# Designing a minibinder for A-type ATP synthase subunit F

The target is A-type ATP synthase subunit F from unclassified Candidatus Micrarchaeota.

Target sequence: MSKIAVIGDGETTLGFGLAGVRLCVSCDETNANEKVRELLANDEVGLVIMSQDALKWLSHKVRKQVDASVKPVVITIPGRTARESAGSAQLGRMIKRAIGVDLTKG

Starting binder: MSKEELEEIMRAALEALVRKKLPRIREEAKSDEEYRRGLREFVRDLREKVEEFERMLERFEERARRQ

Backbone model:
Amino acid sequence: MSKIAVIGDGETTLGFGLAGVRLCVSCDETNANEKVRELLANDEVGLVIMSQDALKWLSHKVRKQVDASVKPVVITIPGRTARESAGSAQLGRMIKRAIGVDLTKG
Amino acid sequence: MSKEELEEIMRAALEALVRKKLPRIREEAKSDEEYRRGLREFVRDLREKVEEFERMLERFEERARRQ
């Protein structure tokens, strides 16, 4: 049995906390690397939902750890400032389903 | 955060769990029995996450109805 955690800016963690997520971690540019590494080391966590702002604050080393992680599996939600620059097929599918437009097919 | 955005995040999370974990269960199993056991455990974990996501959606819908 594994838990869901959320890490991100205060607005993101507030929203998921109201939706009932027990493990919400707020971070900023000064502590994001530490907070993310703590979540990756938490054996009880199987899924991490990460805001784009949190992703941006990570060092290259920690970001590679996030990308490679299988327990927990880490997904990133789109941020308003990085949506198009992310460019991944997964982000495009998330946006397509949210607003009904397929950015990868037109 | 909209309801539709939460639904998409949930779908992306479930897809990522399947995509990343399922090959590892197959790759690491040393017998058919070990594979089936690992698969059952994964399916149970996945069901629990779906249930948790459904509760999140219910809480979101309750907030929307109070308008």

All structures and binding effects here, however plausible, are computed rather than measured.

## Glu5Leu + Ala13Gln + Glu15Ser

In the binder's first helix, Ala13 rests on target Leu47, while Glu5 and Glu15 have no steady partners. What happens when all three change?

Prediction: This candidate scores far below the start, which remains the working design. No reliable pose emerges. Glutamine may be too large and polar beside Leu47, though the other substitutions could contribute.

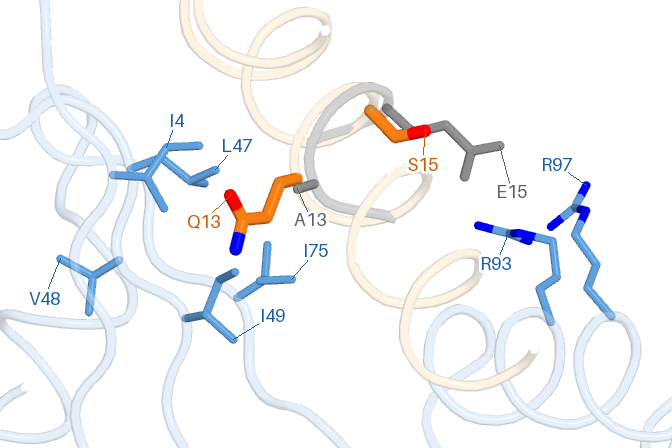
Glu15Ser and Ala13Gln overlaid on the earlier pose near target Leu47, Ile49 and Arg97, with old side chains gray, new ones orange and target residues blue. Only one of the repeated predictions is pictured each time, with dashes for its possible hydrogen bonds; a bond that most other predictions lack is treated as absent in the text.

## Glu48Asp + Glu52Gln

On the binder's second helix, Glu48 touches target Met1 and Glu52 touches target Ile4. Do such conservative substitutions matter?

Prediction: Predicted binding is improved, and this becomes the working design. The pose shifts, Asp48 only grazes the target, and Gln52 keeps Ile4 while hydrogen-bonding to the target's Ser2 backbone. An amide can donate a hydrogen bond where a carboxylate cannot, which may explain the gain.

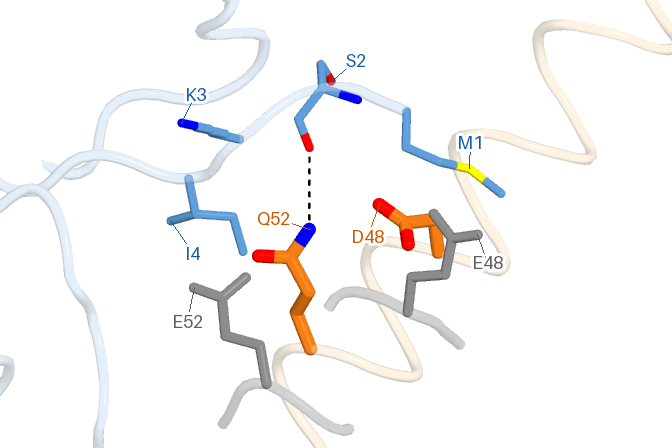
Glu52Gln and Glu48Asp beside target Met1 through Ile4.

## Lys49Ile + Arg63Leu

Binder Lys49 hydrogen-bonds to target Ser2 and touches Ile4; binder Arg63 lies against target Leu18. Can hydrophobic residues take their places?

Prediction: The candidate scores above the working design and replaces it. In a shifted pose, Ile49 contacts target Ile4 and Leu47, while Leu63 only brushes Leu18. Binder Glu5 and Glu8 also reach target Leu91. Nonpolar packing at 49 probably outweighs the lost hydrogen bonds.

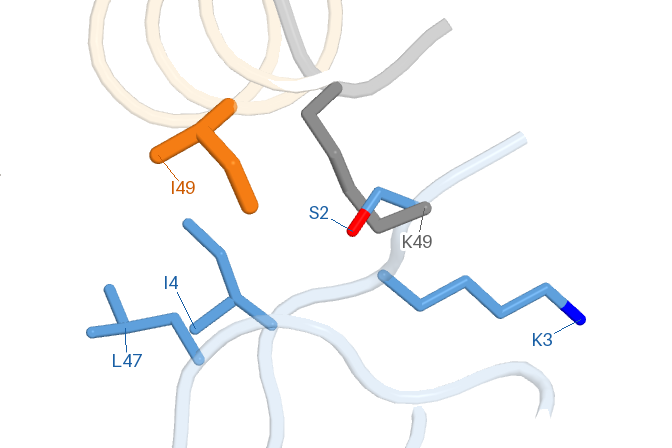
Lys49Ile among target Ser2, Ile4 and Leu47.

## Glu15Pro + Arg19Lys + Asp48Gly

Binder Glu15 forms a salt bridge with target Lys96, and Arg19 touches target Val101. Binder Asp48 now contacts target Met1 and hydrogen-bonds to the Ser2 backbone. How do proline, lysine and glycine fare here?

Prediction: Predicted binding is reduced, so the working design stays. Pro15 and Gly48 lack steady contacts, and Lys19 hardly reaches Val101. Proline and glycine also tend to destabilize helices, a possible further cost.

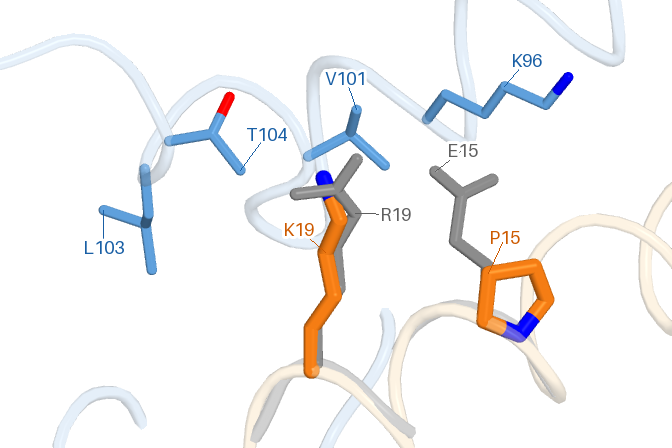
Arg19Lys and Glu15Pro near target Lys96 and Val101.

## Ala16Gln + Asp48Ile + Gln52Tyr

Binder Ala16 lightly touches target Val73, Ile75 and Ile99. Binder Asp48 and Gln52 both hydrogen-bond to the target's N-terminal backbone. What do larger side chains do?

Prediction: This candidate is predicted to bind far worse, has no dependable pose and is set aside. It plausibly loses the backbone hydrogen bonds while pushing a polar group into a hydrophobic patch.

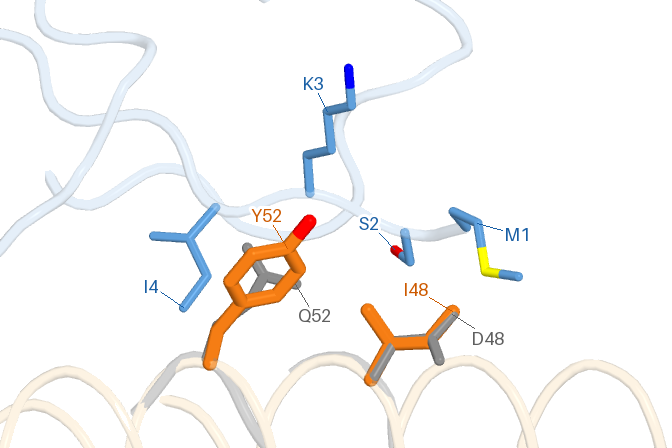
Gln52Tyr and Asp48Ile overlaid on the earlier pose beside target Met1 through Ile4.

## Glu8Gln + Ile49Arg

Binder Glu8 contacts target Ser88 and Leu91, and binder Ile49 sits against target Ile4 and Leu47. What if 8 loses its charge and 49 regains one?

Prediction: The pair scores far below the working design and is dropped. Arg49 hydrogen-bonds to target Ser2 but loses Leu47, and Gln8 bonds to the target's Arg83 backbone. The pose shifts, breaking binder Glu15's salt bridge. The new hydrogen bonds apparently cannot repay these losses.

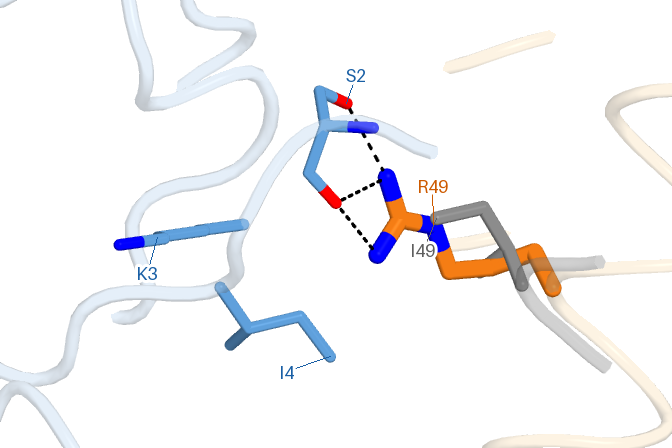
Ile49Arg near target Ser2, Lys3 and Ile4, with the old binder overlaid on the new pose.

## Asp45Tyr + Asp48Gln

Both binder aspartates touch target Ser2, and Asp48 also bonds to its backbone. Would longer, neutral residues suit this spot?

Prediction: Predicted binding is greatly reduced, and the aspartates stay. Tyr45 still touches Ser2, but Gln48 has no steady partner, and the shifted binder loses contacts with target Ser88 and Leu91. Position 48 may need aspartate's short reach.

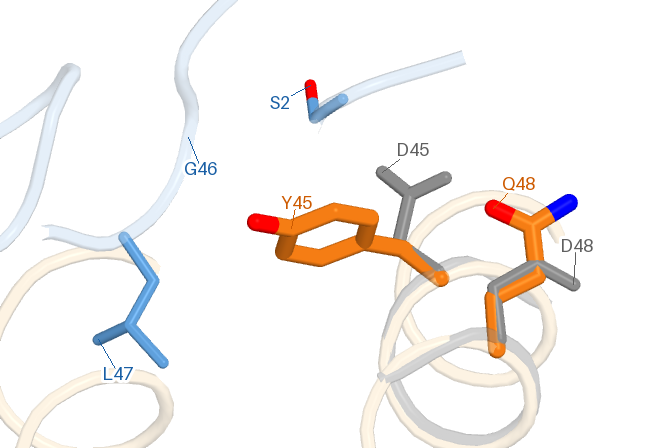
Asp45Tyr and Asp48Gln near target Ser2, Gly46 and Leu47, with the old binder overlaid on the new pose.

## Glu4Ala + Lys21Arg + Phe53Leu

Binder Glu4 grazes target Ser88. Binder Lys21 lies on target Val70 and Val73 and bonds to the Val70 backbone, while binder Phe53 spans target Ile4, Leu47 and Ile49. Are these three replaceable?

Prediction: The candidate is predicted to bind worse and is not kept. The pose shifts and Ala4 makes no steady contact. Arg21 loses the hydrogen bond and approaches the like-charged target Lys71, while Leu53 misses target Ile49. Either repulsion or thinner packing could be responsible.

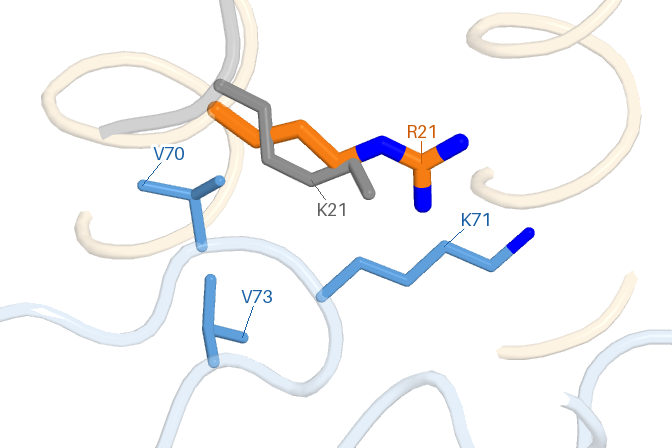
Lys21Arg near target Val70, Lys71 and Val73, with the old binder overlaid on the new pose.

## Met1Ile + Phe60Tyr

The binder's N-terminal Met1 touches target Phe16, and its Phe60 touches target Ala19. How do a branched chain and an added hydroxyl compare?

Prediction: This one scores below the working design, which stands. Both new residues keep their partners, though binder Lys21 loses its backbone hydrogen bond. The local contacts do not explain the result.

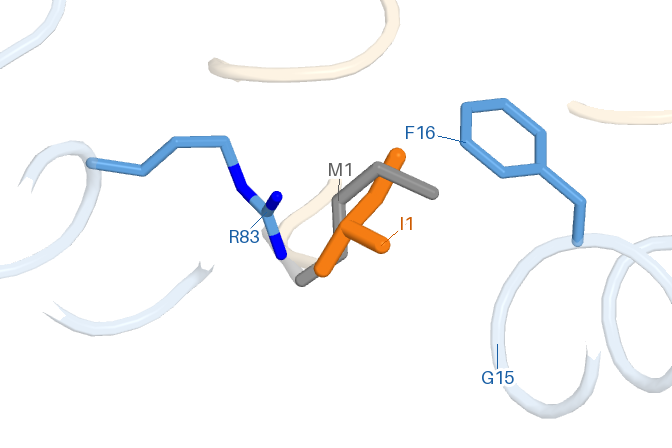
Met1Ile beside target Gly15, Phe16 and Arg83.

## Ala13Glu + Lys20Val + Lys21Glu

Binder Ala13 sits on target Leu47. Binder Lys20 and Lys21 lie across target Val73 and bond to the backbones of Asp67 and Val70, respectively. What follows if this face turns acidic?

Prediction: Predicted binding is sharply reduced, with no trustworthy pose, and the candidate is discarded. Neither lysine replacement can donate a side-chain hydrogen bond, and Glu13 would put charge against a leucine; both effects probably hurt.

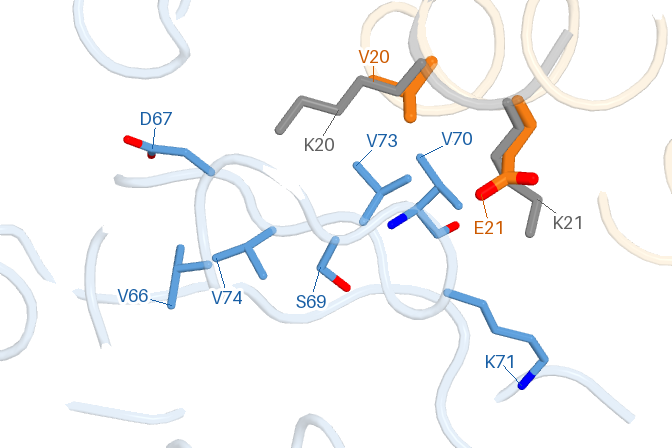
Lys20Val and Lys21Glu overlaid on the earlier pose near target Asp67, Val70 and Val73.

## Glu4Thr + Lys20Ile + Phe53Tyr

Binder Glu4 skims target Ser88, Lys20 bonds to the target's Asp67 backbone, and Phe53 covers target Ile4, Leu47 and Ile49. Can threonine, isoleucine and tyrosine do these jobs?

Prediction: Together they score far below the working design and go no further. Thr4 still skims Ser88, and Ile20 touches target Val70 and Val73 without the hydrogen bond. Tyr53 loses all steady contact, suggesting that a hydroxyl fits this nonpolar patch poorly.

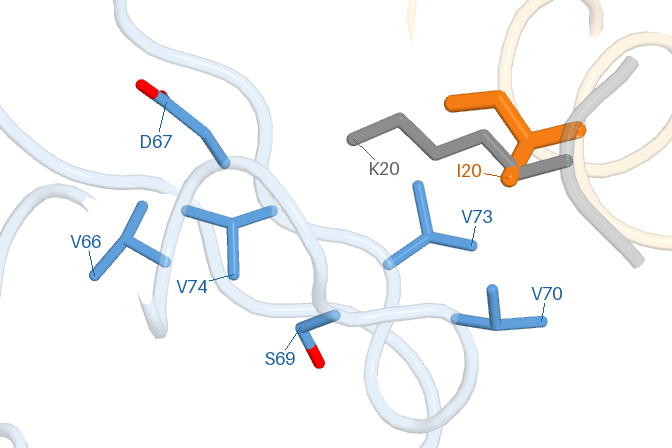
Lys20Ile near target Asp67, Val70 and Val73.

## Glu15Ile + Lys21Pro

Binder Glu15 pairs with target Lys96, and binder Lys21 holds the target's Val70 backbone. What happens with nonpolar residues at both?

Prediction: The candidate is predicted to bind much worse, leaving the working design in place. Ile15 finds target Val101 and Pro21 keeps Val73, but both polar links disappear. Proline may also distort the first helix.

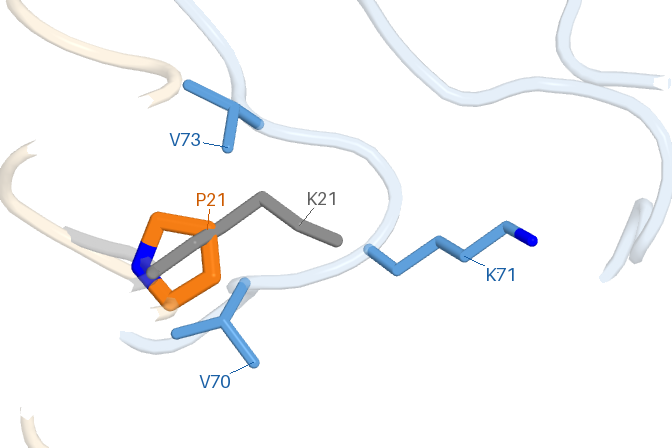
Lys21Pro beside target Val70, Lys71 and Val73.

## Glu8Tyr + Phe53Leu + Met56Lys

Binder Glu8 touches target Ser88 and Leu91. Binder Phe53 and Met56 share target Ile4, with Met56 also covering Ala19 and Val21. How does the interface respond to this trio?

Prediction: Predicted binding is heavily reduced, no clear pose forms, and nothing carries forward. Lys56 would bring charge into a hydrophobic cluster just as Leu53 shrinks it, a likely but unisolated cause.

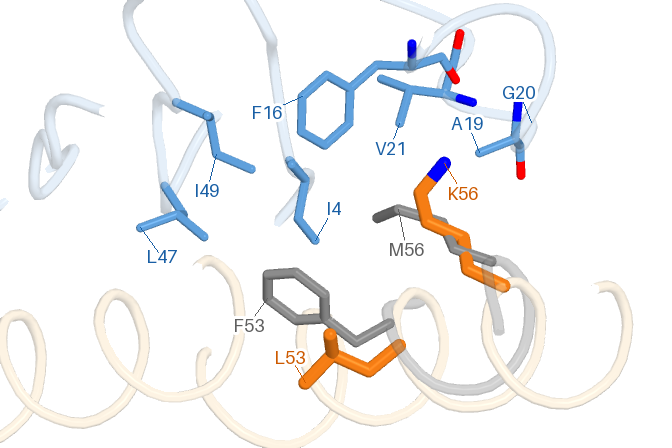
Met56Lys and Phe53Leu overlaid on the earlier pose near target Ile4, Ala19, Val21, Leu47 and Ile49.

## Ala16Leu + Gln52Glu

Binder Ala16 barely reaches target Val73, Ile75 and Ile99, while binder Gln52 bonds to the target backbone at Ser2 and Ile4. What comes of enlarging one and charging the other?

Prediction: The result scores below the working design and is not adopted. Leu16 engages all three residues plus target Leu103, but the pose shifts and Glu52 retains only the Ile4 bond. Losing the amide donor may outweigh the added packing, or leucine may itself displace the binder.

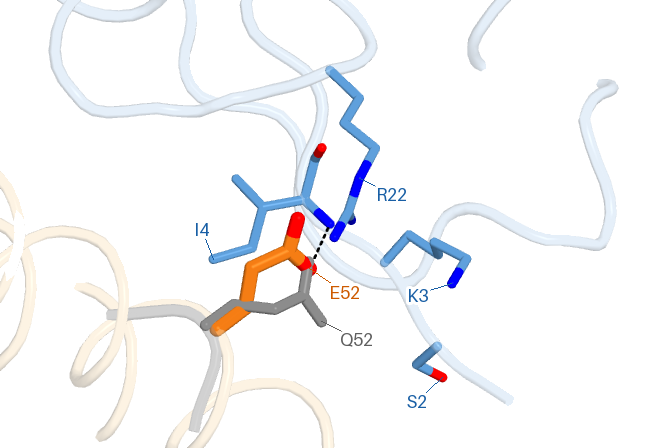
Gln52Glu near target Ser2, Ile4 and Arg22.

## Ala12Ile + Phe60Leu + Arg66Ala

Binder Ala12 touches target Ile95, Phe60 touches target Ala19, and Arg66, in the binder's tail, has no steady partner. What if the first grows and the others shrink?

Prediction: This candidate is predicted to bind better and becomes the working design. Ile12 spreads across Gly92, Ile95 and Lys96 on a target helix. Leu60 keeps Ala19, Ala66 stays free, and binder Leu63 settles onto target Leu18. Filling the space beside Gly92 is a likely benefit, though the three substitutions are not separated.

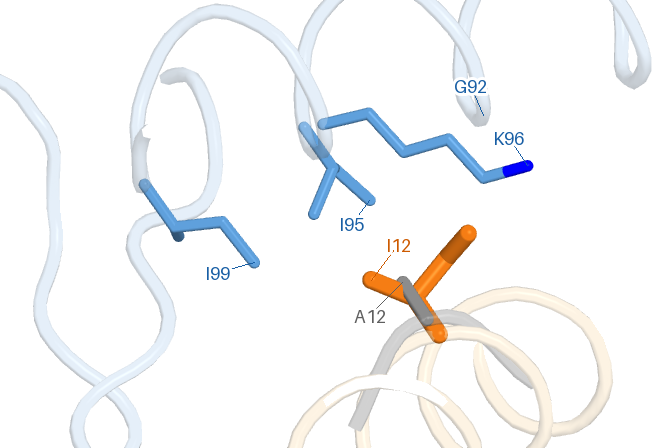
Ala12Ile against target Gly92, Ile95, Lys96 and Ile99.

## Arg19Glu + Phe42Leu

Binder Arg19 lies on target Val101 and Leu103, while binder Phe42 has no steady target contact. Does reversing a charge and removing a ring register?

Prediction: Predicted binding is essentially unchanged, and the working design is retained. Glu19 keeps only Leu103, and Leu42 likewise has no partner. The charge at 19 seems to matter little.

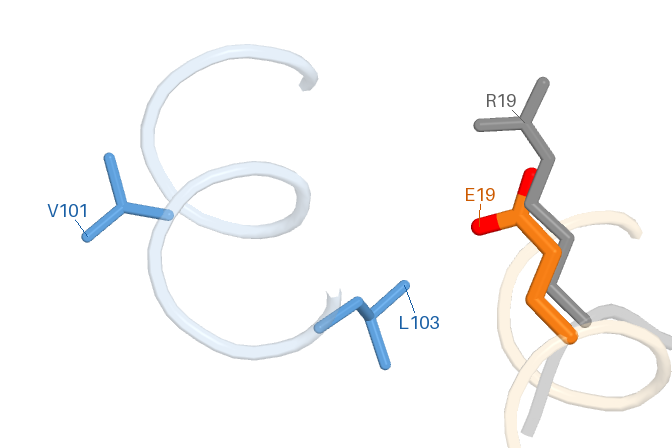
Arg19Glu beside target Val101 and Leu103.

## Ile49Leu + Gln52Asn

Binder Ile49 contacts target Ile4 and Leu47, and binder Gln52 bonds to the target backbone at Ser2 and Ile4. Can close chemical relatives stand in?

Prediction: Predicted binding is reduced, so both substitutions are dropped. Leu49 loses Leu47, and Asn52 touches Ile4 without either hydrogen bond. Shape and reach appear to count alongside chemistry.

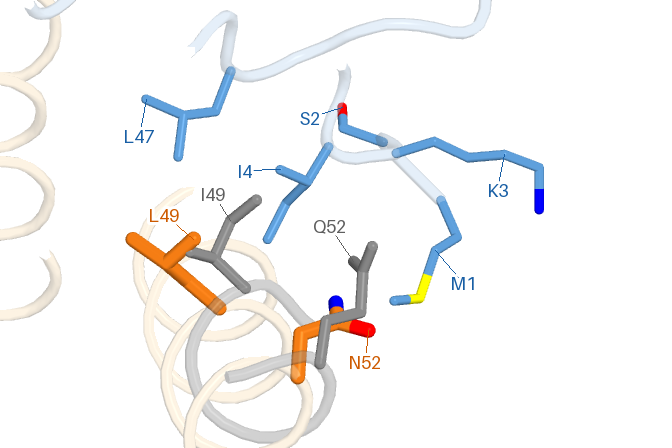
Gln52Asn and Ile49Leu near target Met1 through Ile4 and Leu47.

## What the target wants from a binder

The best design carries Ala12Ile + Glu48Asp + Lys49Ile + Glu52Gln + Phe60Leu + Arg63Leu + Arg66Ala. It is predicted to bind far better than the start, with a confidently modelled interface.

Final binder: MSKEELEEIMRIALEALVRKKLPRIREEAKSDEEYRRGLREFVRDLRDIVEQFERMLERLEELARAQ

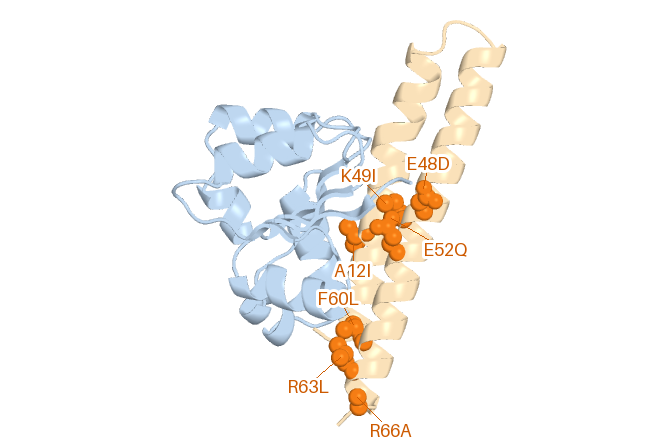
The final complex, with the target pale blue, the binder pale orange and side chains that differ from the start as orange spheres.

The predictions favor a hydrophobic center: binder Ile49, Phe53 and Met56 covering target Ile4, Leu47, Ile49, Ala19 and Val21. They also favor a small Ala13 against target Leu47 and a branched Ile12 against the target helix around Ile95.

At the edges, they favor polar side chains of the right length. Binder Asp48 and Gln52 bond to the target's N-terminal backbone, Lys20 and Lys21 bond to its backbone between Asp67 and Val70, and Glu15 can pair with target Lys96. Binder positions 19 and 42 appear more tolerant.

Because substitutions always come in groups, each position's role is an inference. Still, the predictions argue against charges or hydroxyls in the hydrophobic center, proline or glycine within the helices, and even conservative swaps that give up a backbone hydrogen bond.